# Side-chain chemistry of a minibinder against acetolactate synthase

This site on a Bacillota acetolactate synthase poses a mixed chemical problem. Its helices and strands expose hydrophobic side chains, while its strands also expose polar backbone groups. A binder has to cover the first without leaving the second short of hydrogen-bond partners. All structures and outcomes here are predicted by computation, and none has been checked by experiment.

Target sequence: MQIQQISVFVENKSGRLAEITEALAAANVDIRAVSIADTSDFGILRLIVNKPKEAVEALKAAGLTVSLTSVIAMGIDDHPGEFAKAMRVLADNQIGVEYIYAFVSREHGKAFVILRVDDSERAVNMLRENGITILSAEEIYDL

Starting minibinder, 86 residues: SPIRTRLTREEYELVRRILRIILSGVEAQGDEKLTKIFSEALKALESGKAKPLIYESGKLEAIVLKFYNEALGRYDEVVVILPASN

Here is the predicted structure of the unmutated complex.
């Protein structure tokens, strides 16, 4: 199963992160990663959580506009050159990368990147066929 | 509002390492825009010109590194998420 990122469209206010994380905590949803994208028109808060369905329900109940996007996660600490190899595989297969952000896990302090790509299903297949290790949704829940 | 506007030495080195790895990957992929974003972010960090904004919420700390991207002629930002200090 592909990793689902929640995108929350917010007015460009820095305090909205605290409000959203508190609403998710009240719903027993843990955040594994968060990214803030700021555009000229609005802010987008990107979340990776352990319970995406419950998170979407809680955020919609709070009146927030949310959407789901497939993303790819991979570790960058254990095999540093593997990220560059993965990016080359995507390029060789004409799969564009829209954005990248990083997080460090609480349990082990390991660094990971999140990629949003043009064609997630094809990207996952190509990366696996080339022996690139990517995280499953279940693995990100255990971080 | 941010809880801090300066990185600790440990945060600086971690962000710098992560950005170098990401830059290596986007260079390998050949994406000129992403390369300009991450190369300029790294330059701004290492020269002291980047402006960190650190937010804390719950168990997470978000480092937003703001910088002027000379290659693209605009302000840009990159984000790294850390566990909050305990």
């Amino acid at each position: 199963m592909q990793i689902q990122q929640i995108s929350v469209f917010v007015e460009n206010k820095s305090g909205r992160l605290a409000e959203i994380t508190e609403a998710l905590a009240a719903a027993n949803v843990d955040i594994r990663a968060v990214s803030i994208a700021d555009t000229s028109d609005f802010g987008i808060l990107r979340l990776i959580v352990n319970k995406p369905k419950e998170a979407v329900e809680a955020l919609k109940a709070a009146g927030l506009t949310v959407s789901l996007t497939s993303v790819i996660a991979m570790g960058i600490d254990d095999h540093p050159g593997e990220f560059a190899k993965a990016m080359r595989v995507l390029a060789d297969n004409q799969i564009g990368v829209e954005y990248i952000y990083a997080f460090v896990s609480r349990e082990h302090g390991k660094a990971f990147v999140i990629l949003r790509v043009d064609d997630s299903e094809r990207a996952v297949n190509m990366l696996r066929e080339n022996g690139i290790t990517i995280l499953s949704a279940e693995e990100i829940y255990d971080l | 509002s941010p809880i801090r506007t300066r990185l600790t030495r440990e945060e600086y080195e971690l962000v710098r390492r992560i950005l170098r790895i990401i830059l290596s990957g986007v260079e390998a992929q050949g994406d000129e825009k992403l390369t300009k974003i991450f190369s300029e972010a790294l330059k701004a960090l290492e020269s002291g010109k980047a402006k960190p904004l650190i937010y804390e919420s719950g168990k997470l700390e978000a480092i937003v590194l703001k910088f002027y991207n000379e290659a693209l002629g605009r302000y840009d930002e990159v984000v790294v998420i850390l566990p909050a200090s305990n």

In the starting model, binder helices 1 and 2 cover a hydrophobic surface that includes target I76, F83, M87 and I100, while binder strand 3 pairs with the backbone of target A102 and V104. Each step makes one or two substitutions in the current lead, the best design so far, and is compared with it.

## Step 1: V79→N

Binding-wise, the V79→N variant is predicted to be greatly improved. On binder strand 3, valine simply rests against target S35. Asparagine keeps that contact, hydrogen-bonds to the backbone of target I36 and pairs its own backbone with target A102. Binder Y55 and V64 also gain packing against target L17 and I36, respectively. A polar residue probably suits this stretch of exposed backbone better. The variant becomes the current lead.

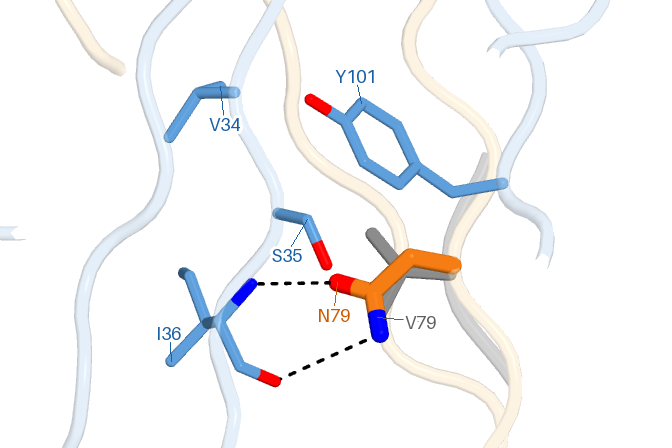
V79→N near target V34, S35, I36 and Y101, with the old side chain in gray, the new one in orange and target residues in blue. Only one of the repeated predictions is pictured each time, with dashes for its possible hydrogen bonds; only those that persist from model to model count as bonds in the text.

## Step 2: I81→Y

The I81→Y form of the binder is predicted to grip the target far less tightly. On strand 3, isoleucine lies against target V34 and F103. Tyrosine retains these contacts and the strand pairing, reaches target S35 and Y101, and hydrogen-bonds to the backbone of V34, S35 and I36. The added contacts do not explain the loss, though the ring may be too bulky here. The lead keeps I81.

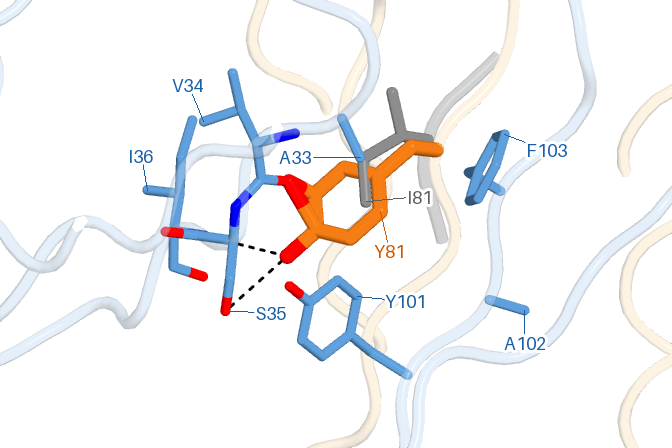
I81→Y among target V34, S35, I36, Y101 and F103.

## Step 3: N79→E

N79→E yields a binder expected to hold the target about as firmly as the current lead. Glutamate preserves the hydrogen bonds to target I36 and A102 and adds one to S35. Elsewhere, the packing gained by binder Y55 and V64 disappears, as does a salt bridge from binder K66 to target D38. Gains and losses may cancel, and N79 stays.

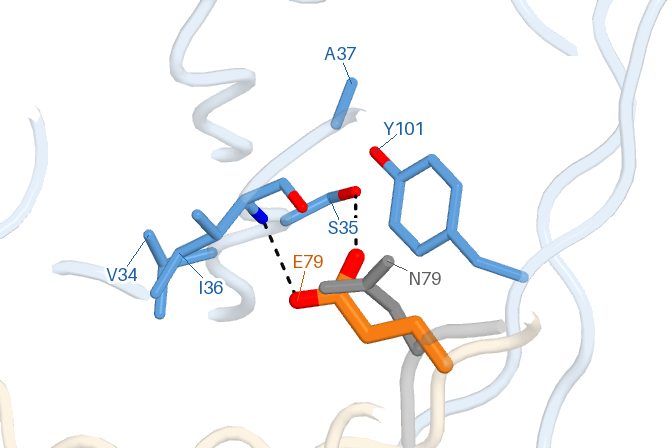
N79→E beside target S35, I36, A37 and Y101.

## Step 4: R17→A and I22→M

The variant with R17→A and I22→M is modelled as a much weaker binder than the current lead. Both positions lie on helix 1. Alanine gives up arginine's salt bridge with target D77 and makes no lasting contact. Methionine keeps isoleucine's partners, target I100 and V113, and extends to Y101 and A102, but binder F38 loses its contact with I100. Either the missing charge pair or the altered packing could be responsible. Neither substitution is kept.

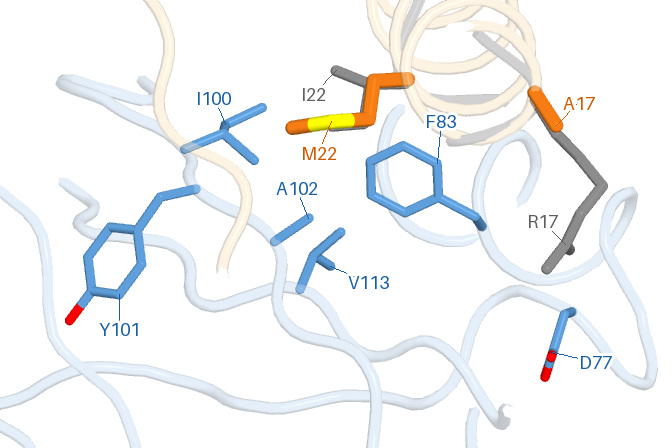
R17→A and I22→M with target D77, F83, I100, Y101, A102 and V113.

## Step 5: G25→L

With G25→L, predicted binding weakens sharply. The helix 1 glycine only grazes target F83, A84 and M87. The leucine variant cannot be placed reliably on the target, so its contacts are unknown. Glycine's lack of a side chain plausibly lets the two helices approach closely, leaving no room for leucine. G25 stays.

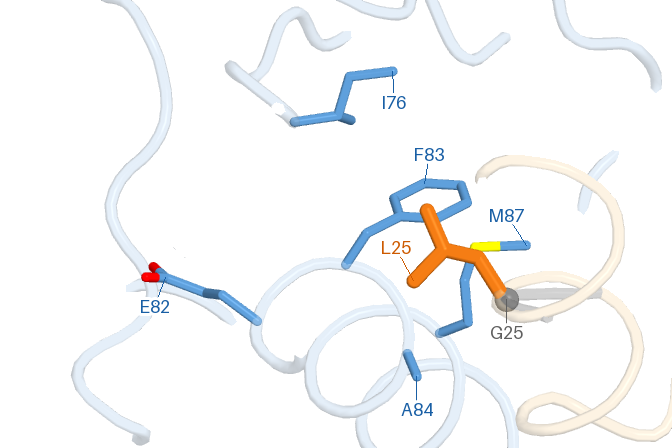
G25→L, overlaid on the earlier design's pose, near target I76, F83, A84 and M87.

## Step 6: G25→V and P83→T

In binding terms, the variant with G25→V and P83→T is predicted to be severely impaired. Valine presses against target F83, A84 and M87, which glycine only brushes. On strand 3, threonine trades proline's packing against target V104 and R106 for contact with F103 and hydrogen bonds to the V104 backbone.

Other contacts appear, including a salt bridge from binder E61 to target R106, while binder I18 leaves target A111. Crowding at position 25 would fit the leucine result, but the two substitutions are not separated here. Both are dropped.

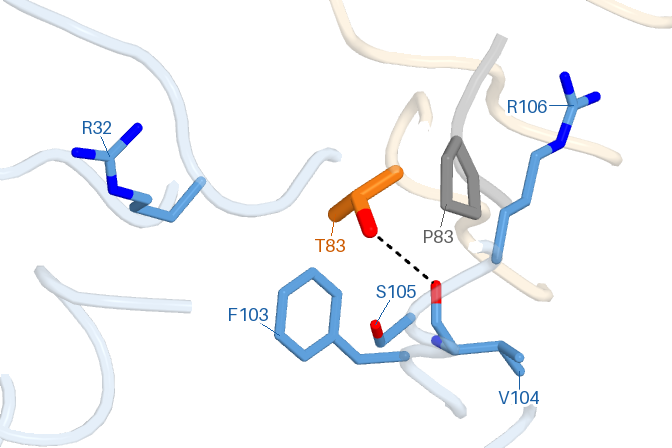
P83→T beside target F103, V104, S105 and R106.

## Step 7: Q29→A

The Q29→A form is computed to grip the target more tightly. Glutamine, late in helix 1, touches target M87 and A91. Alanine touches only M87, and elsewhere binder L60 gains contact with target R32. A methyl group may suit this nonpolar patch better than a flexible amide that is costly to remove from water. This variant becomes the current lead.

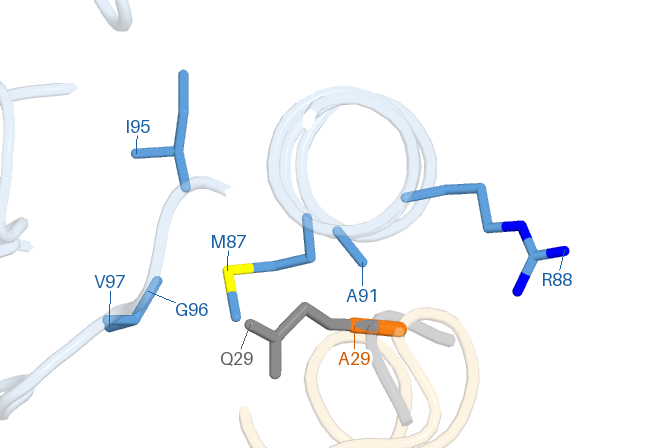
Q29→A near target M87, R88, A91 and V97.

## Step 8: S1→N and I22→M

Together, S1→N and I22→M yield a binder predicted to hold on less firmly than the current lead. At the binder's N terminus, serine and asparagine both merely skim target S14. Methionine again reaches target Y101 and A102, but lacks the contact with target F83 that isoleucine makes in this lead. Binder L60 also loses target R32. Both variants containing M22 fare worse, which suggests a preference for branched isoleucine without isolating it. The lead is unchanged.

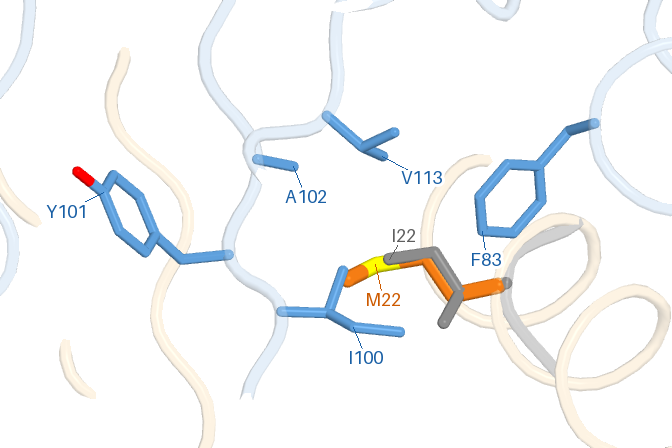
I22→M among target F83, I100, Y101, A102 and V113.

## Step 9: L60→M

The L60→M variant is essentially no different from the current lead in predicted binding. On strand 2, leucine covers target I31, R32 and A33, and methionine extends this to V34, with some rearrangement of contacts elsewhere. Either hydrophobic side chain seems adequate for this surface, and L60 stays.

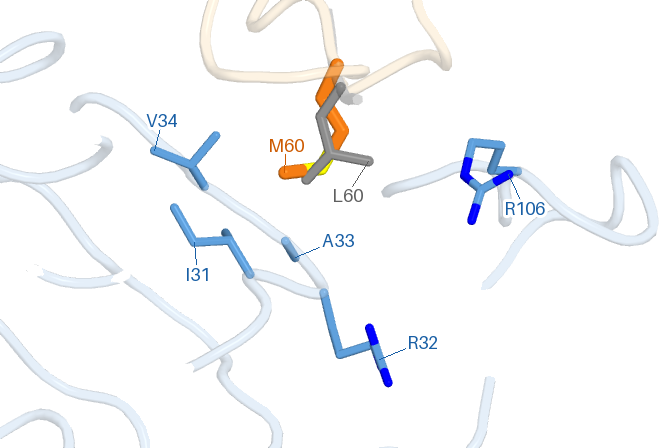
L60→M against target I31, R32, A33 and V34.

## Step 10: K59→R

With K59→R, modelled binding holds steady. Either loop residue lies against target R106 and makes a backbone hydrogen bond with it. Arginine also brings its positive charge close to that of R106, at no evident cost. The useful interaction may depend mostly on the backbone. K59 is retained.

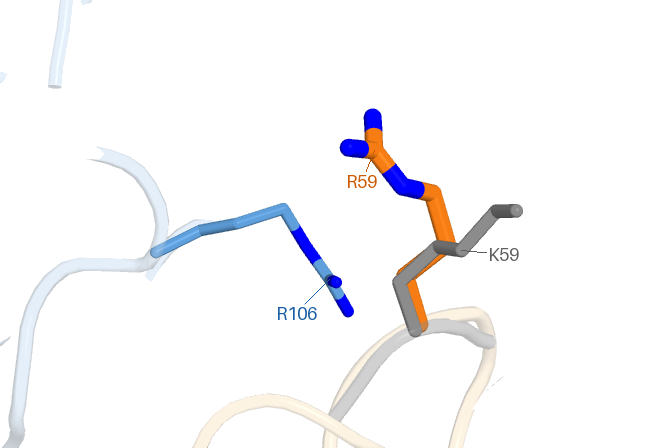
K59→R next to target R106.

## Step 11: D31→Y and I81→S

Binding-wise, the variant carrying D31→Y and I81→S is predicted to be improved. In the loop after helix 1, aspartate hardly reaches target V97. Tyrosine spreads over target M87, A91 and V97 and hydrogen-bonds to the backbone of A91 and I95. On strand 3, serine gives up isoleucine's contact with target F103, keeps the strand pairing and V34 packing, and adds a hydrogen bond to the V34 backbone.

Along helix 1, binder I18 gains target A102 and binder I21 and V26 gain target F83, while binder A28 loses target A84. The benefit could come from covering the nonpolar patch, from a small polar residue at the strand edge, or from both. Both substitutions enter the current lead.

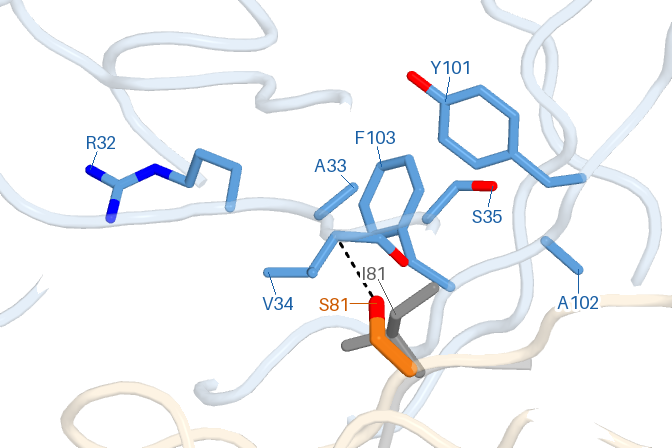
I81→S near target A33, V34, S35, A102 and F103.

## Step 12: A28→T and Y31→F

The form with A28→T and Y31→F is expected to grip about as tightly as the current lead. Position 28 on helix 1 stays peripheral, with alanine brushing target R88 and threonine brushing A84. Phenylalanine loses tyrosine's hydrogen bonds but keeps its packing and adds target L90, while binder I18 loses target A102. The ring appears to be sufficient at position 31. Neither substitution is adopted.

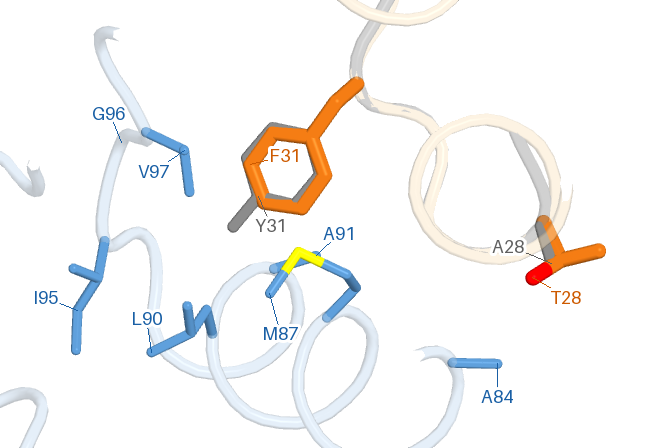
A28→T and Y31→F with target A84, M87, L90, A91 and V97.

## Step 13: L34→V and P83→D

L34→V with P83→D yields a binder whose computed grip roughly matches the current lead's. On helix 2, the shorter valine nearly loses touch with target V97. Aspartate replaces proline's packing against target V104 and R106 with a backbone hydrogen bond to V104. Among other shifts, binder E61 gains a salt bridge to target R106 and binder I21 loses target F83. These changes may offset one another, and the lead stands.

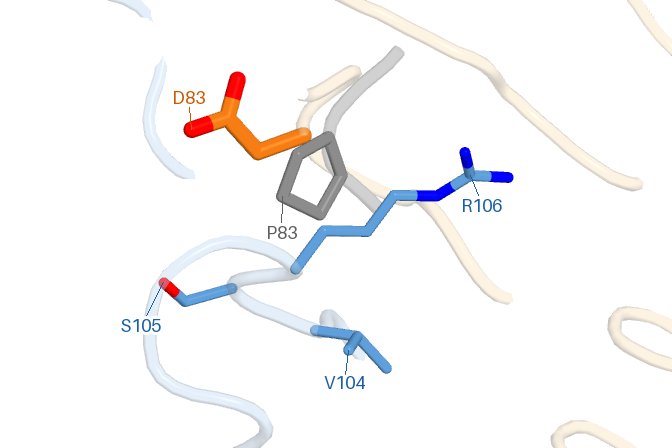
P83→D beside target V104, S105 and R106.

## Step 14: N79→Q

The N79→Q variant is predicted to bind much like the current lead. The longer amide preserves the contact with target S35 and the hydrogen bonds to I36 and A102, which probably explains the tolerance. Binder L60 gains target V34, while binder I18 loses target A102. N79 stays.

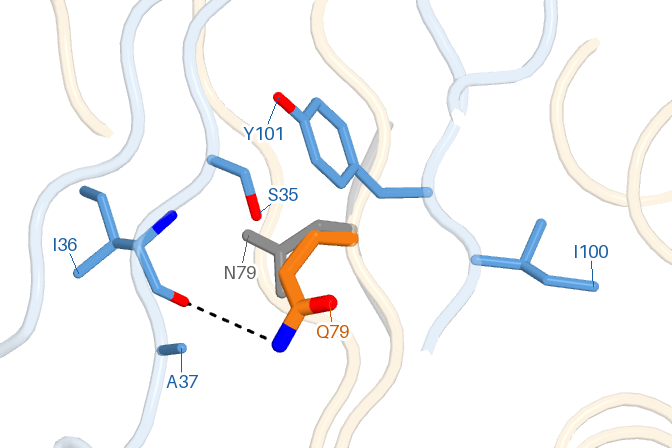
N79→Q near target S35, I36, A37 and Y101.

## Step 15: L82→V

With L82→V, binding is expected to hold steady. Both strand 3 side chains rest against target V104, so the smaller one seems sufficient. Binder K59 loses its packing against target R106 without a clear penalty. The lead keeps L82.

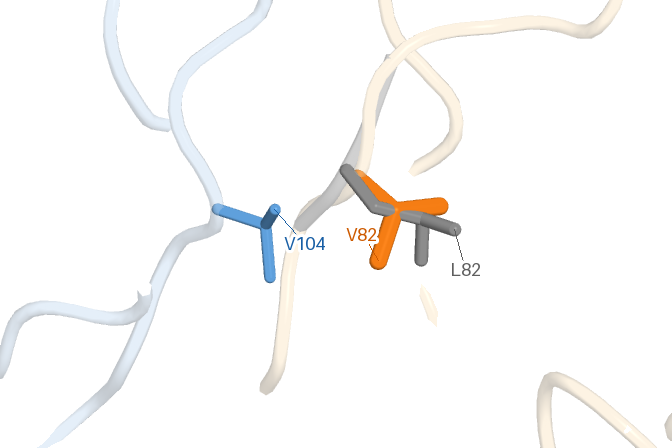
L82→V against target V104.

## Step 16: Y31→F

For binding, Y31→F alone leaves the prediction about unchanged. Phenylalanine covers target M87, A91 and V97 as tyrosine does and adds L90, but lacks the hydrogen bonds to A91 and I95. Those bonds may add little over contact with water, or the extra packing may compensate. Y31 remains.

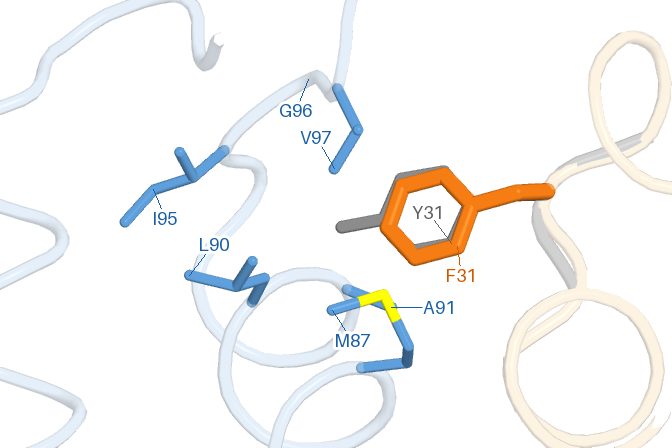
Y31→F among target M87, L90, A91, I95 and V97.

## Step 17: K59→R and N79→S

The form with K59→R and N79→S is modelled to grip about as tightly as the current lead. Arginine again keeps lysine's contacts with target R106 despite the like charges. Serine preserves asparagine's interactions with target S35, I36 and A102 and adds a hydrogen bond to S35, suggesting that polarity matters more than length here. Neither substitution is carried forward.

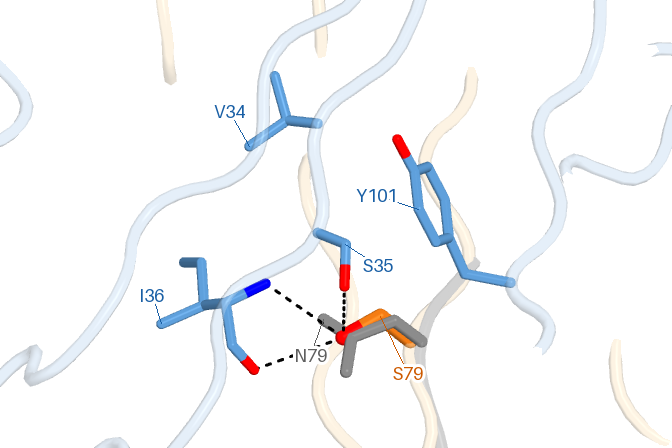
N79→S beside target V34, S35, I36 and Y101.

## Q29→A, D31→Y, V79→N and I81→S combined

The best design overall is the lead from step 11. It has a confidently modelled interface and is predicted to bind far better than the starting design.

Final sequence: SPIRTRLTREEYELVRRILRIILSGVEAAGYEKLTKIFSEALKALESGKAKPLIYESGKLEAIVLKFYNEALGRYDEVNVSLPASN

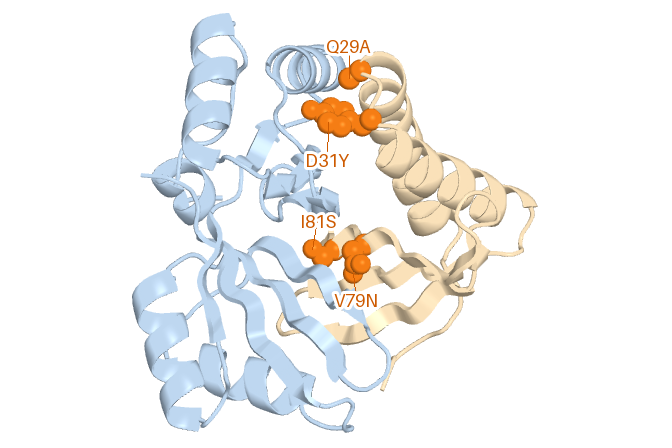
The whole final complex, with the target in pale blue, the binder in pale orange and side chains that differ from the start as orange spheres.

## What this target wants from a binder

The predictions favor a hydrophobic helical face alongside a paired strand. Binder I18, I21, I22, V26 and F38 cover the surface around target I76, F83 and I100, with salt bridges from binder R17 to target D77 and from binder K66 to target D38. Near target M87, the favored designs have glycine at binder position 25, alanine at 29 and an aromatic ring at 31, with or without a hydroxyl.

On strand 3, the models favor backbone pairing with target A102 and V104 and a polar residue at binder position 79, where N, E, Q and S perform similarly. Serine at 81 belongs to the best design, although its own contribution is not isolated. Conservative substitutions at binder positions 59, 60 and 82 make little predicted difference.

The predictions argue against added bulk at binder position 25, tyrosine at 81 and valine at 79. They also disfavor methionine at 22 and loss of the R17 salt bridge, with less certainty because those changes appear only alongside another substitution. Extra contacts alone do not ensure better predicted binding, so each side chain should match the space and polarity of the surface it faces.